Client: My target is GTPase activating protein homolog 4 (mgp4) from Dictyostelium discoideum: IPIEEIMFKQKSKFPNLDIPYILVLLVNLIKKLDNGMGMKTEGIFRIPGHTSEVNALKKLINEQGEYQFPPDLYSIHPIASLLKLWLREMPQPLIPNYVYDKSLECQSIEEFIVFFKFLPASNQKIITYLAGFLNELVQPDNVVTSKMNLDNVAMVFAPSFLRCDSQDMILANVDREKTLVKLIIEGYLKLS

The starting binder is this nanobody: EVQLVESGGGLVQPGGSLRLSCAASGFTFSDFAMGWFRQAPGQEREFVALISWSGGSTDYSDSAKGRFTISRDNAKNTVYLQMNSLKPEDTGVYFCAASRDYYTEGDFYDYWGQGTQVTVSS

The two are predicted to dock like this:
Amino acid sequence: IPIEEIMFKQKSKFPNLDIPYILVLLVNLIKKLDNGMGMKTEGIFRIPGHTSEVNALKKLINEQGEYQFPPDLYSIHPIASLLKLWLREMPQPLIPNYVYDKSLECQSIEEFIVFFKFLPASNQKIITYLAGFLNELVQPDNVVTSKMNLDNVAMVFAPSFLRCDSQDMILANVDREKTLVKLIIEGYLKLS
Amino acid sequence: EVQLVESGGGLVQPGGSLRLSCAASGFTFSDFAMGWFRQAPGQEREFVALISWSGGSTDYSDSAKGRFTISRDNAKNTVYLQMNSLKPEDTGVYFCAASRDYYTEGDFYDYWGQGTQVTVSS
């Protein structure tokens, strides 16, 4: 469902939250699981959760909401996979298709900001939130154990930020999409 | 130029085996998860099997589990589907597909081969 509909439906329960609650829930779970060491999990966001576990998590959240997560034995990998999948399943990508080509031309975060400020407010807030989380994820203290540096994270998250509409251009744009996501992660403080 | 070229399809009797291959070129194969999908006449395309970038993770549809094995050889840029104990309901066109992330949903795959026909009939 569209971001605007999600934000409308959640307003009564979370009136002060300006991004979809599921993103906050999944990010917080990643940070808190394994005695606070979730972001240090080797291969996080690269090693996939088993699809049956990801689908079971998705179903549970859809049926029970934020209060009925099984507390005990979810591994990090299904949660990380669901975060990426949820973003991928949105009707429109976080970086809307009408700025796709322009965004790939950016060589700096300042060039990205030129059009970022005109995106829908929800898109801006979600991109900023995710960029902050991903910036924390790629700090050296986490990377030494997780083995997931900035380059690795940007590669696996690119499909969650962008969607190429042209099959002929997908491969040609892979490195450019990764480069844009790296710029966003490194420059996230300038987005706000 | 990106290419995914399937081979190994054909006519086989029930209970038989086939090994499908999909040769990839024109992109960095190890950056992509690979999937096999099939489409029977008059039906929608359905997920069969999926393998992660390194080959370390696999997933199967319920109908394929236990009978089919997906594998990949990143040095040869090739993904395989070993199909054993074939049944008439396995008949269809089998497609190789590539995605930058690990998905069972076919709409999320970016590159598709032309398909290879598998027919299971006596």

Where does it sit?

Consultant: Across several target helices and a loop running from Phe45 to His50. The binder's CDR2 covers that loop, while CDR3 forms salt bridges with target Lys84 and Glu177 and rests against target Arg88, Ile170 and Leu171. Every structure and binding outcome here is computed, not measured. Numbering is sequential along each chain, without an antibody scheme, and residues are the binder's unless I assign them to the target.

Client: Let's call the best design at each point the parent sequence. The first trial makes F32Y in CDR1 and S52T in CDR2. Is that variant worth pursuing for binding?

Consultant: Yes, it is predicted to bind better and becomes the parent sequence. Phe32 lies against target Leu171, whereas Tyr32 only grazes it and target Val174. Thr52, like the serine, meets target Pro48. Trp53 gains target Val156, and Tyr102 trades target Thr51 for Arg46 and Ile47, though other CDR3 contacts lapse. The loops may settle more favorably, but neither replacement can take sole credit.

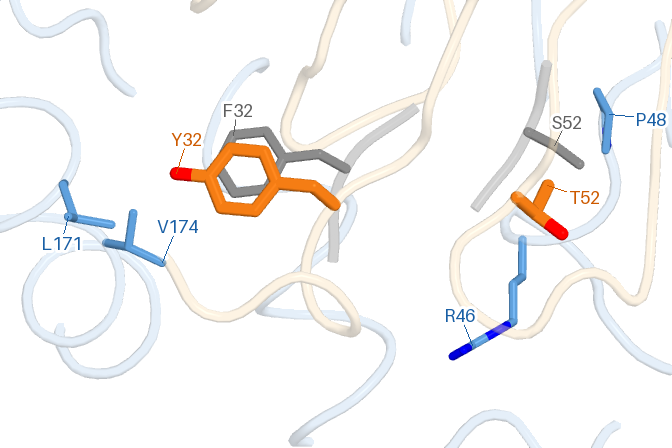
F32Y and S52T near target Arg46, Pro48, Leu171 and Val174, with old side chains gray, new ones orange and target residues blue. These views use one predicted model apiece and draw its polar contacts as dashes; the discussion ignores those that don't recur across predictions.

Client: Would T52S, with F108W in CDR3, disrupt binding?

Consultant: Yes, predicted binding is severely disrupted. In the parent sequence, which we keep, Thr52 touches target Pro48 and Phe108 lies across target Leu85, Arg88 and Glu89. The variant cannot be placed reliably. Tryptophan may be too bulky for that helix face, but the two effects aren't separated.

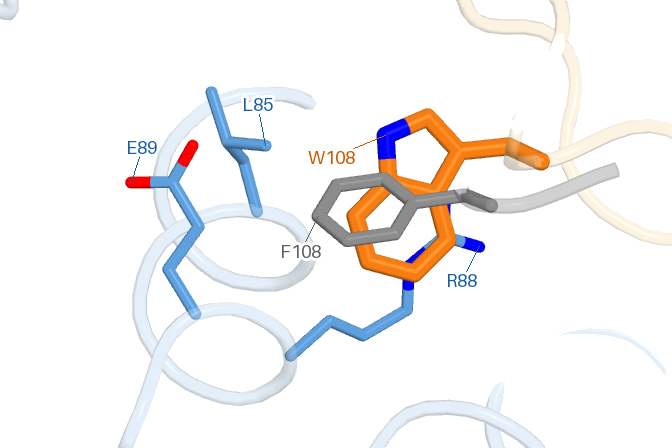
F108W beside target Leu85, Arg88 and Glu89.

Client: Does the D110I variant, changed in CDR3, outperform the parent sequence?

Consultant: No, it underperforms badly in the predictions and is dropped. Asp110 rests on target Ile170 and makes a backbone hydrogen bond to target Gln167. Isoleucine might seem suited to a hydrophobic neighbor, yet no dependable complex emerges. Perhaps aspartate supports a CDR3 shape that a branched, nonpolar residue cannot.

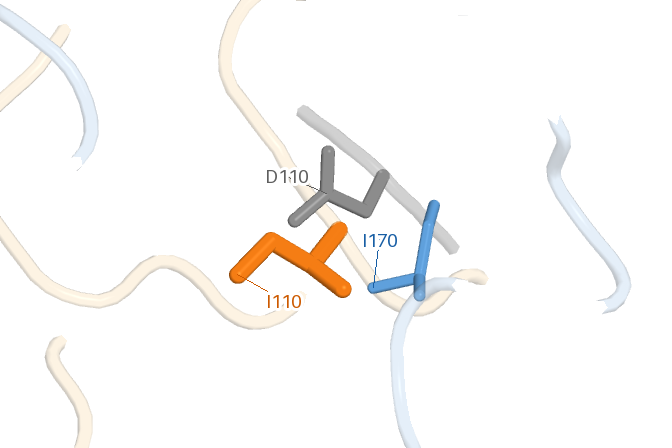
D110I beside target Ile170.

Client: Does binding get worse or better with L50F in CDR2?

Consultant: Better, according to the predictions, so Phe50 is carried forward. Leucine hardly reaches target Pro48, while phenylalanine sits against it. Aromatic faces pair well with proline rings, which plausibly outweighs Tyr102 losing target Arg46 and Phe108 losing target Leu85.

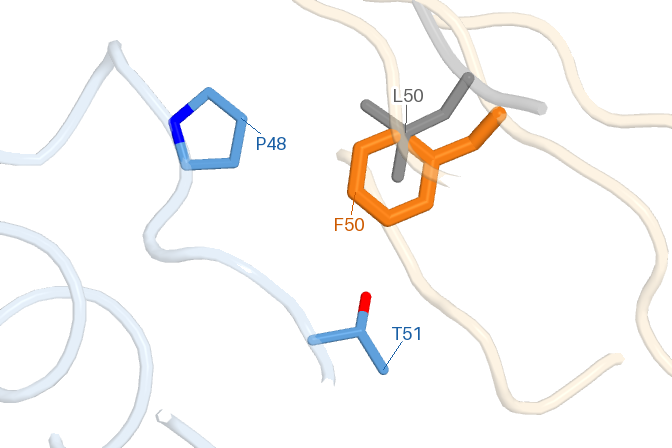
L50F near target Pro48 and Thr51.

Client: True or false: with T52S alone, the binder no longer binds as well as the parent sequence.

Consultant: True, it is predicted to bind less well, so Thr52 stays. Threonine fits against target Pro48, but serine merely brushes it. Tyr32 also loses its packing against target Leu171, although Tyr102 regains target Arg46. Threonine's extra methyl group probably helps fill the space beside the proline.

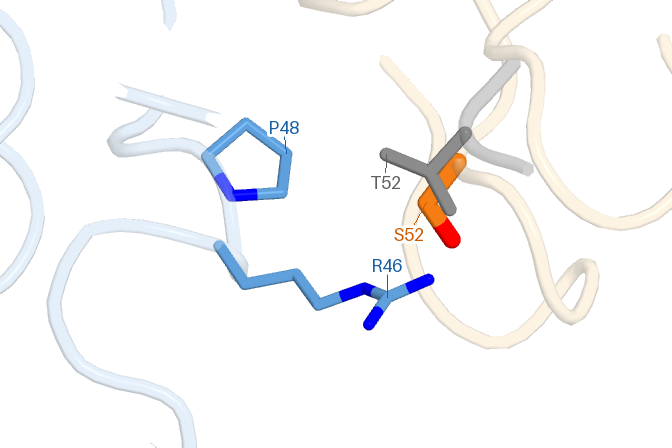
T52S near target Arg46 and Pro48.

Client: Is a variant with S54D, G55Y and S57E, all in CDR2, worth pursuing?

Consultant: Not for binding; the prediction is essentially unchanged, and the parent sequence stands. Ser54 and Gly55 have no lasting contacts, whereas Asp54 skims target Arg46 and Tyr55 leans on it. Glu57 keeps the serine's contact with target Pro48 and adds target Ile47. Contacts elsewhere both form and break, so the gains may be offset.

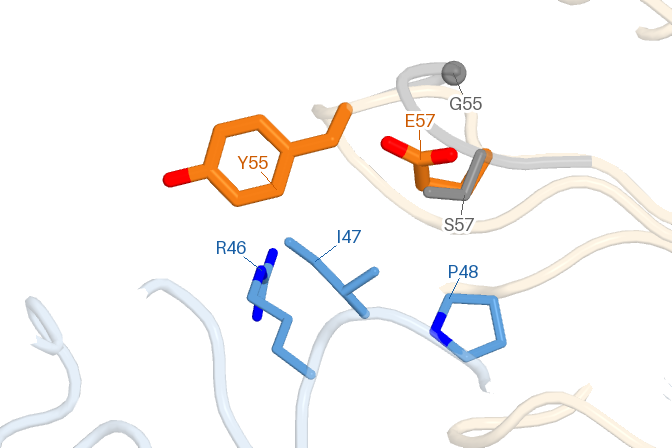
S57E and G55Y along target Arg46, Ile47 and Pro48.

Client: Would W53Y in CDR2, with R100Y and F108W in CDR3, disrupt binding?

Consultant: Yes, modelled binding falls sharply, and none is kept. Trp53 normally contacts target Arg46 and Val156, Arg100 meets target Val174 and pairs with target Glu177, and Phe108 covers target Arg88 and Glu89. The variant has no trustworthy placement. Tyrosine cannot supply the salt bridge, and F108W appears in another large loss, but any of the three could be responsible.

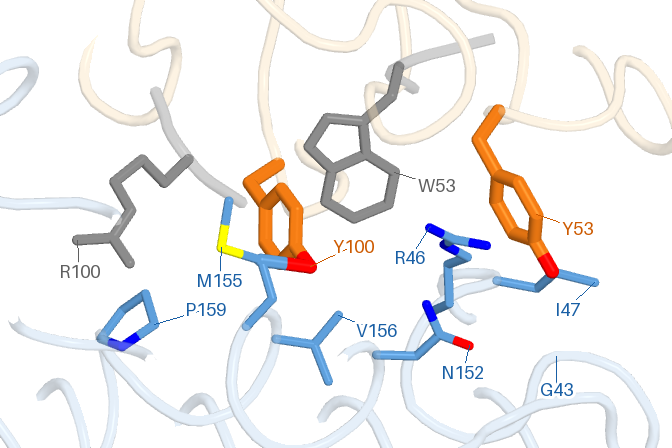
R100Y and W53Y among target residues including Arg46, Met155, Val156 and Pro159.

Client: Does A33S in CDR1, combined with S54D and G55S, outperform the parent sequence?

Consultant: No, they are predicted to perform alike, so nothing is adopted. Positions 33 and 55 make no stable contact before or after. Asp54 forms a salt bridge with target Arg46 where serine had no partner. Such a pair may only just repay the cost of taking its charges out of water.

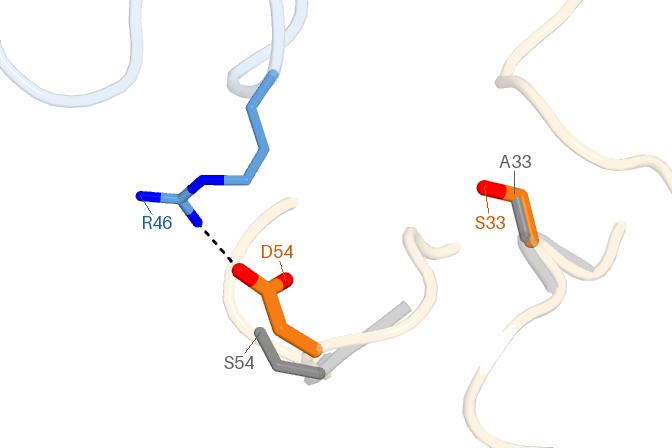
S54D and A33S with target Arg46.

Client: Is binding worse or better with D31S in CDR1, plus S54D, G55S and S57E?

Consultant: Slightly better, as computed, and all four enter the parent sequence. Positions 31 and 55 remain without steady partners, while Asp54 now just reaches target Arg46. Glu57 spans target Ile47 and Pro48, where serine met only the proline. Tyr111 gains target Gln167, but packing lapses between Asp59 and target Thr51, and between Tyr102 and target Ile47. Glutamate's longer chain may help, though it brought no net gain alongside Tyr55.

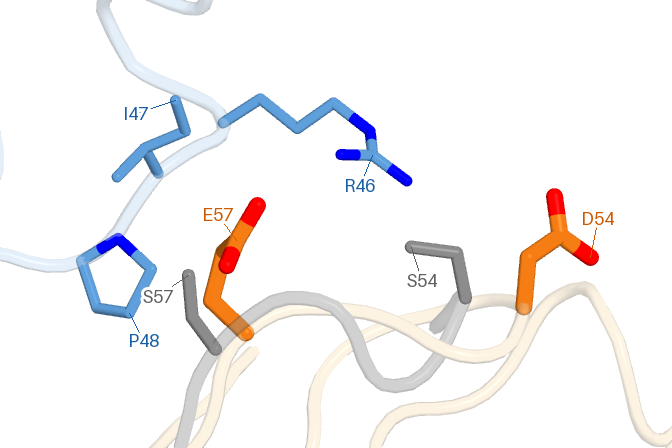
S57E and S54D near target Arg46, Ile47 and Pro48.

Client: True or false: with S31D and S55R, the binder no longer matches the parent sequence.

Consultant: False; it is expected to bind about as well, and the parent sequence is retained. Neither serine engages the target consistently. Asp31 now touches target Met155, and Arg55 forms a salt bridge with target Glu42. Arg55 also presses against target Arg46, so repulsion between positive charges may cancel the benefit.

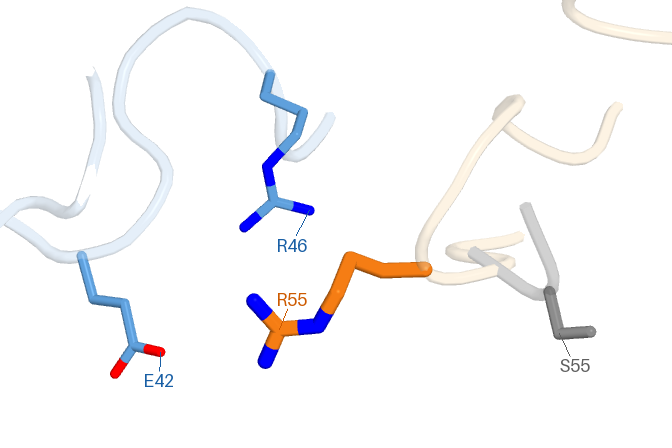
S55R near target Glu42 and Arg46, with the old binder laid onto the new pose.

Client: What about T28R and S31D in CDR1, with K65R in the framework? Is that worth pursuing?

Consultant: Yes, predicted binding improves, and all three carry forward. Thr28 has no regular partner, but Arg28 reaches target Asp175 to form a salt bridge. Positions 31 and 65 have no steady contact either way, and Tyr111 loses target Gln167. The new charge pair is the most visible explanation, though this trial doesn't isolate it.

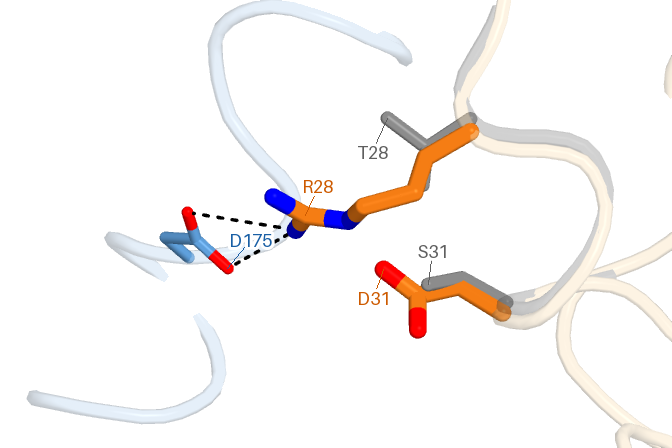
T28R and S31D with target Asp175.

Client: Would R28T, together with Y103W in CDR3, disrupt binding?

Consultant: Yes, it is predicted to weaken, so both are set aside. Thr28 gives up the bridge to target Asp175 and only grazes target Leu171. Trp103 spreads over target Lys84, Leu85 and Arg88, where tyrosine met just the arginine. Either that wider contact fails to repay the lost bridge, or the larger ring is itself a poorer fit.

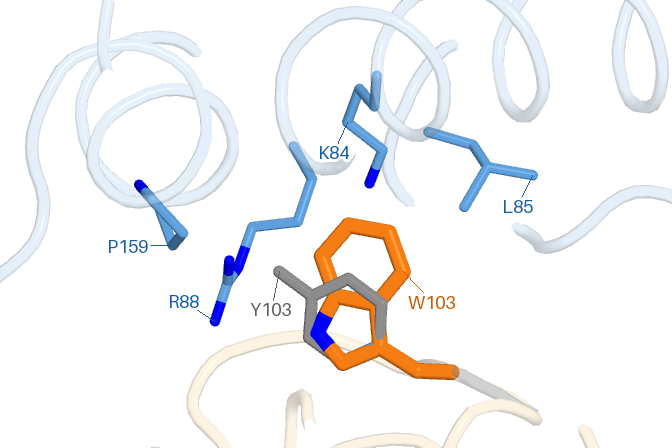
Y103W near target Lys84, Leu85, Arg88 and Pro159.

Client: Does the variant with S55E and R65K outperform the parent sequence?

Consultant: No, its computed binding is weaker, and it isn't kept. In the current parent sequence, Ser55 hydrogen-bonds to target Arg46. Glu55 makes no lasting contact despite its complementary charge, perhaps because Asp54 and Glu57 already make the loop acidic. Position 65 stays off the target with either residue, but an indirect effect remains possible.

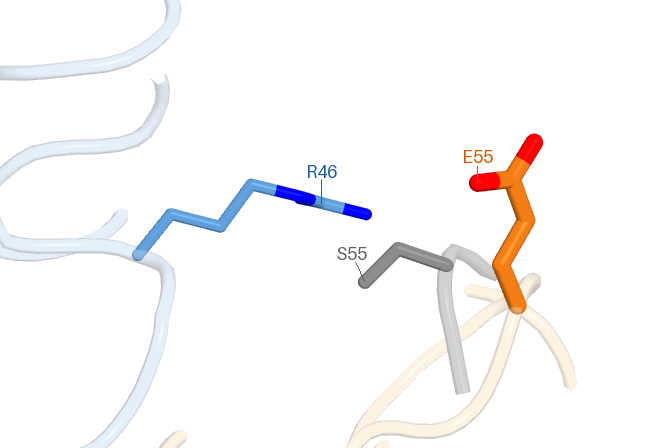
S55E with target Arg46.

Client: Can you tell me whether binding gets worse or better with R65K and R100M?

Consultant: Much worse, the predictions say, so both arginines stay. Met100 preserves the contact with target Val174 but loses the salt bridge to target Glu177. New contacts elsewhere, including a bridge from Glu57 to target Arg46, don't compensate. Since position 65 again has no partner, I suspect the missing charge at 100.

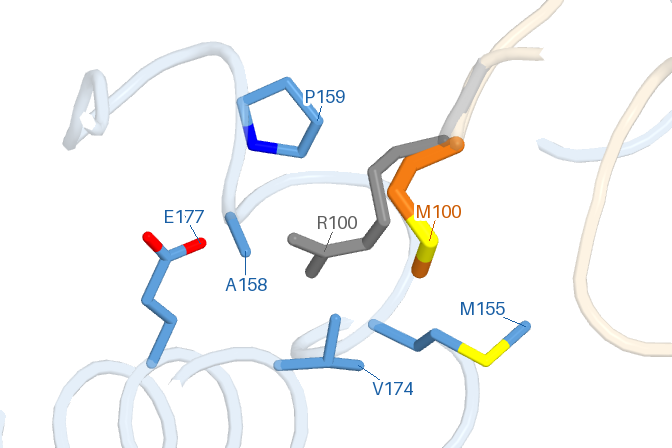
R100M among target Met155, Ala158, Pro159, Val174 and Glu177.

Client: True or false: with R28T, R65K and the CDR3 replacement E105P, the binder falls short of the parent sequence.

Consultant: True, it is predicted to bind far less well and is discarded. No reliable bound arrangement emerges. Of the original residues, only Arg28 has a steady partner, target Asp175, so contacts alone hardly explain so large a loss. Proline restricts the backbone and could distort CDR3, but that is an inference.

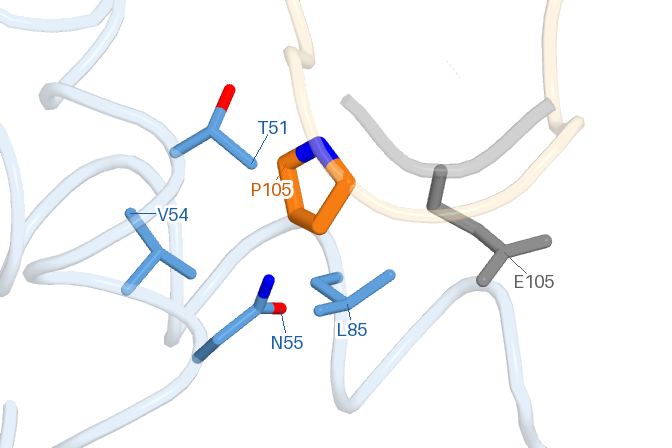
E105P near target Thr51, Val54, Asn55 and Leu85, with the old binder laid onto the new pose.

Client: Is D101Y, in CDR3, worth pursuing for binding?

Consultant: No, predicted binding is far worse, and Asp101 remains. The aspartate forms a salt bridge with target Lys84, while the tyrosine variant finds no convincing position. Removing the charge, adding a bulky ring, or both probably upset the fit.

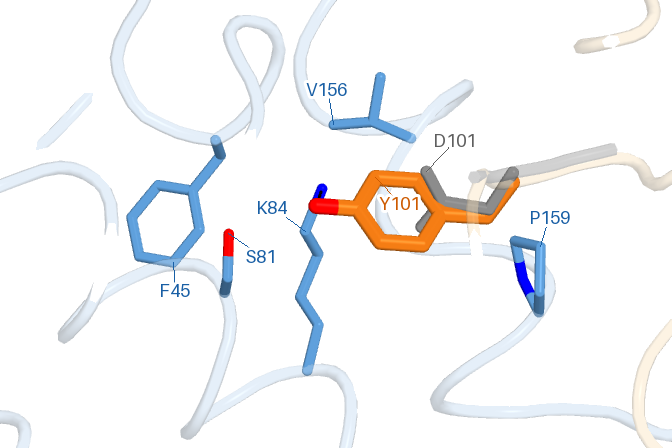
D101Y among target Phe45, Ser81, Lys84, Val156 and Pro159.

Client: Would Y32W, F50Y and E105Q, one in each CDR, disrupt binding?

Consultant: No, they enhance predicted binding and are kept. Trp32 and Tyr50 preserve their predecessors' contacts with target Leu171 and Pro48, respectively. Glu105 had no stable partner, but Gln105 hydrogen-bonds to target Glu89; a neutral amide can donate a bond where a carboxylate would be repelled. Tyr102 gains target Ser81, while Arg28 loses its bridge to target Asp175. The credit can't be divided among the three.

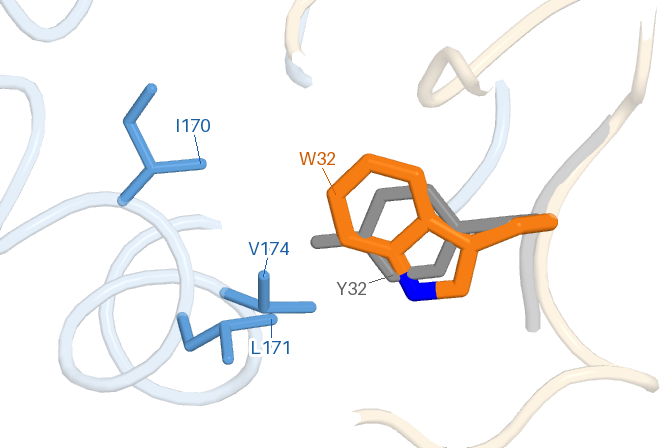
Y32W near target Ile170, Leu171 and Val174.

Client: Which design comes out best overall?

Consultant: That one, with a confidently modelled interface and far better predicted binding than the start. It carries T28R, F32W, L50Y, S52T, S54D, G55S, S57E, K65R and E105Q: EVQLVESGGGLVQPGGSLRLSCAASGFRFSDWAMGWFRQAPGQEREFVAYITWDSGETDYSDSARGRFTISRDNAKNTVYLQMNSLKPEDTGVYFCAASRDYYTQGDFYDYWGQGTQVTVSS

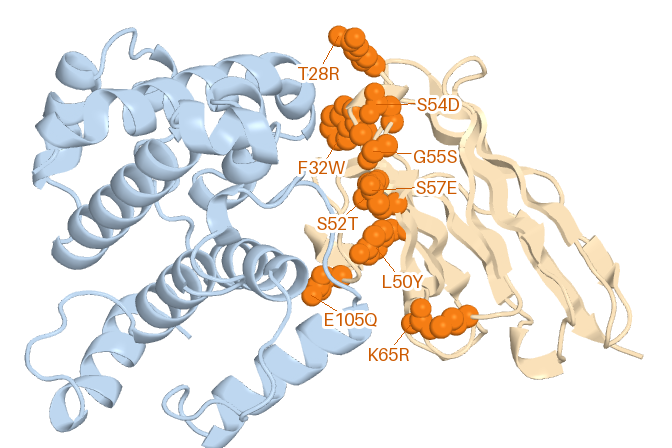
The whole final complex, with the target pale blue, the binder pale orange and side chains that differ from the start as orange spheres.

Client: So what does this target want from a binder?

Consultant: The predictions favor close packing around target Pro48, with an aromatic ring at binder position 50 and threonine at 52. They also favor aspartate at 101, facing target Lys84, and at 110, beside target Ile170. Single replacements support each of those choices.

Combined replacements suggest keeping Arg100 opposite target Glu177, Trp53 against target Arg46 and Val156, and Tyr103 and Phe108 over target Arg88. The favored design also has an aromatic residue at 32 on target Leu171, Asp54 and Glu57 along the target loop, and a neutral hydrogen-bond donor at 105 for target Glu89.

The predictions argue against swapping the charges at 100, 101 or 110 for hydrophobic or aromatic side chains and, less certainly, against tryptophan at 103 or 108, proline at 105 and glutamate at 55. Extra salt bridges around the edge bring no dependable predicted gain, so preserving the CDR3 charge pairs and the fit around target Pro48 comes first.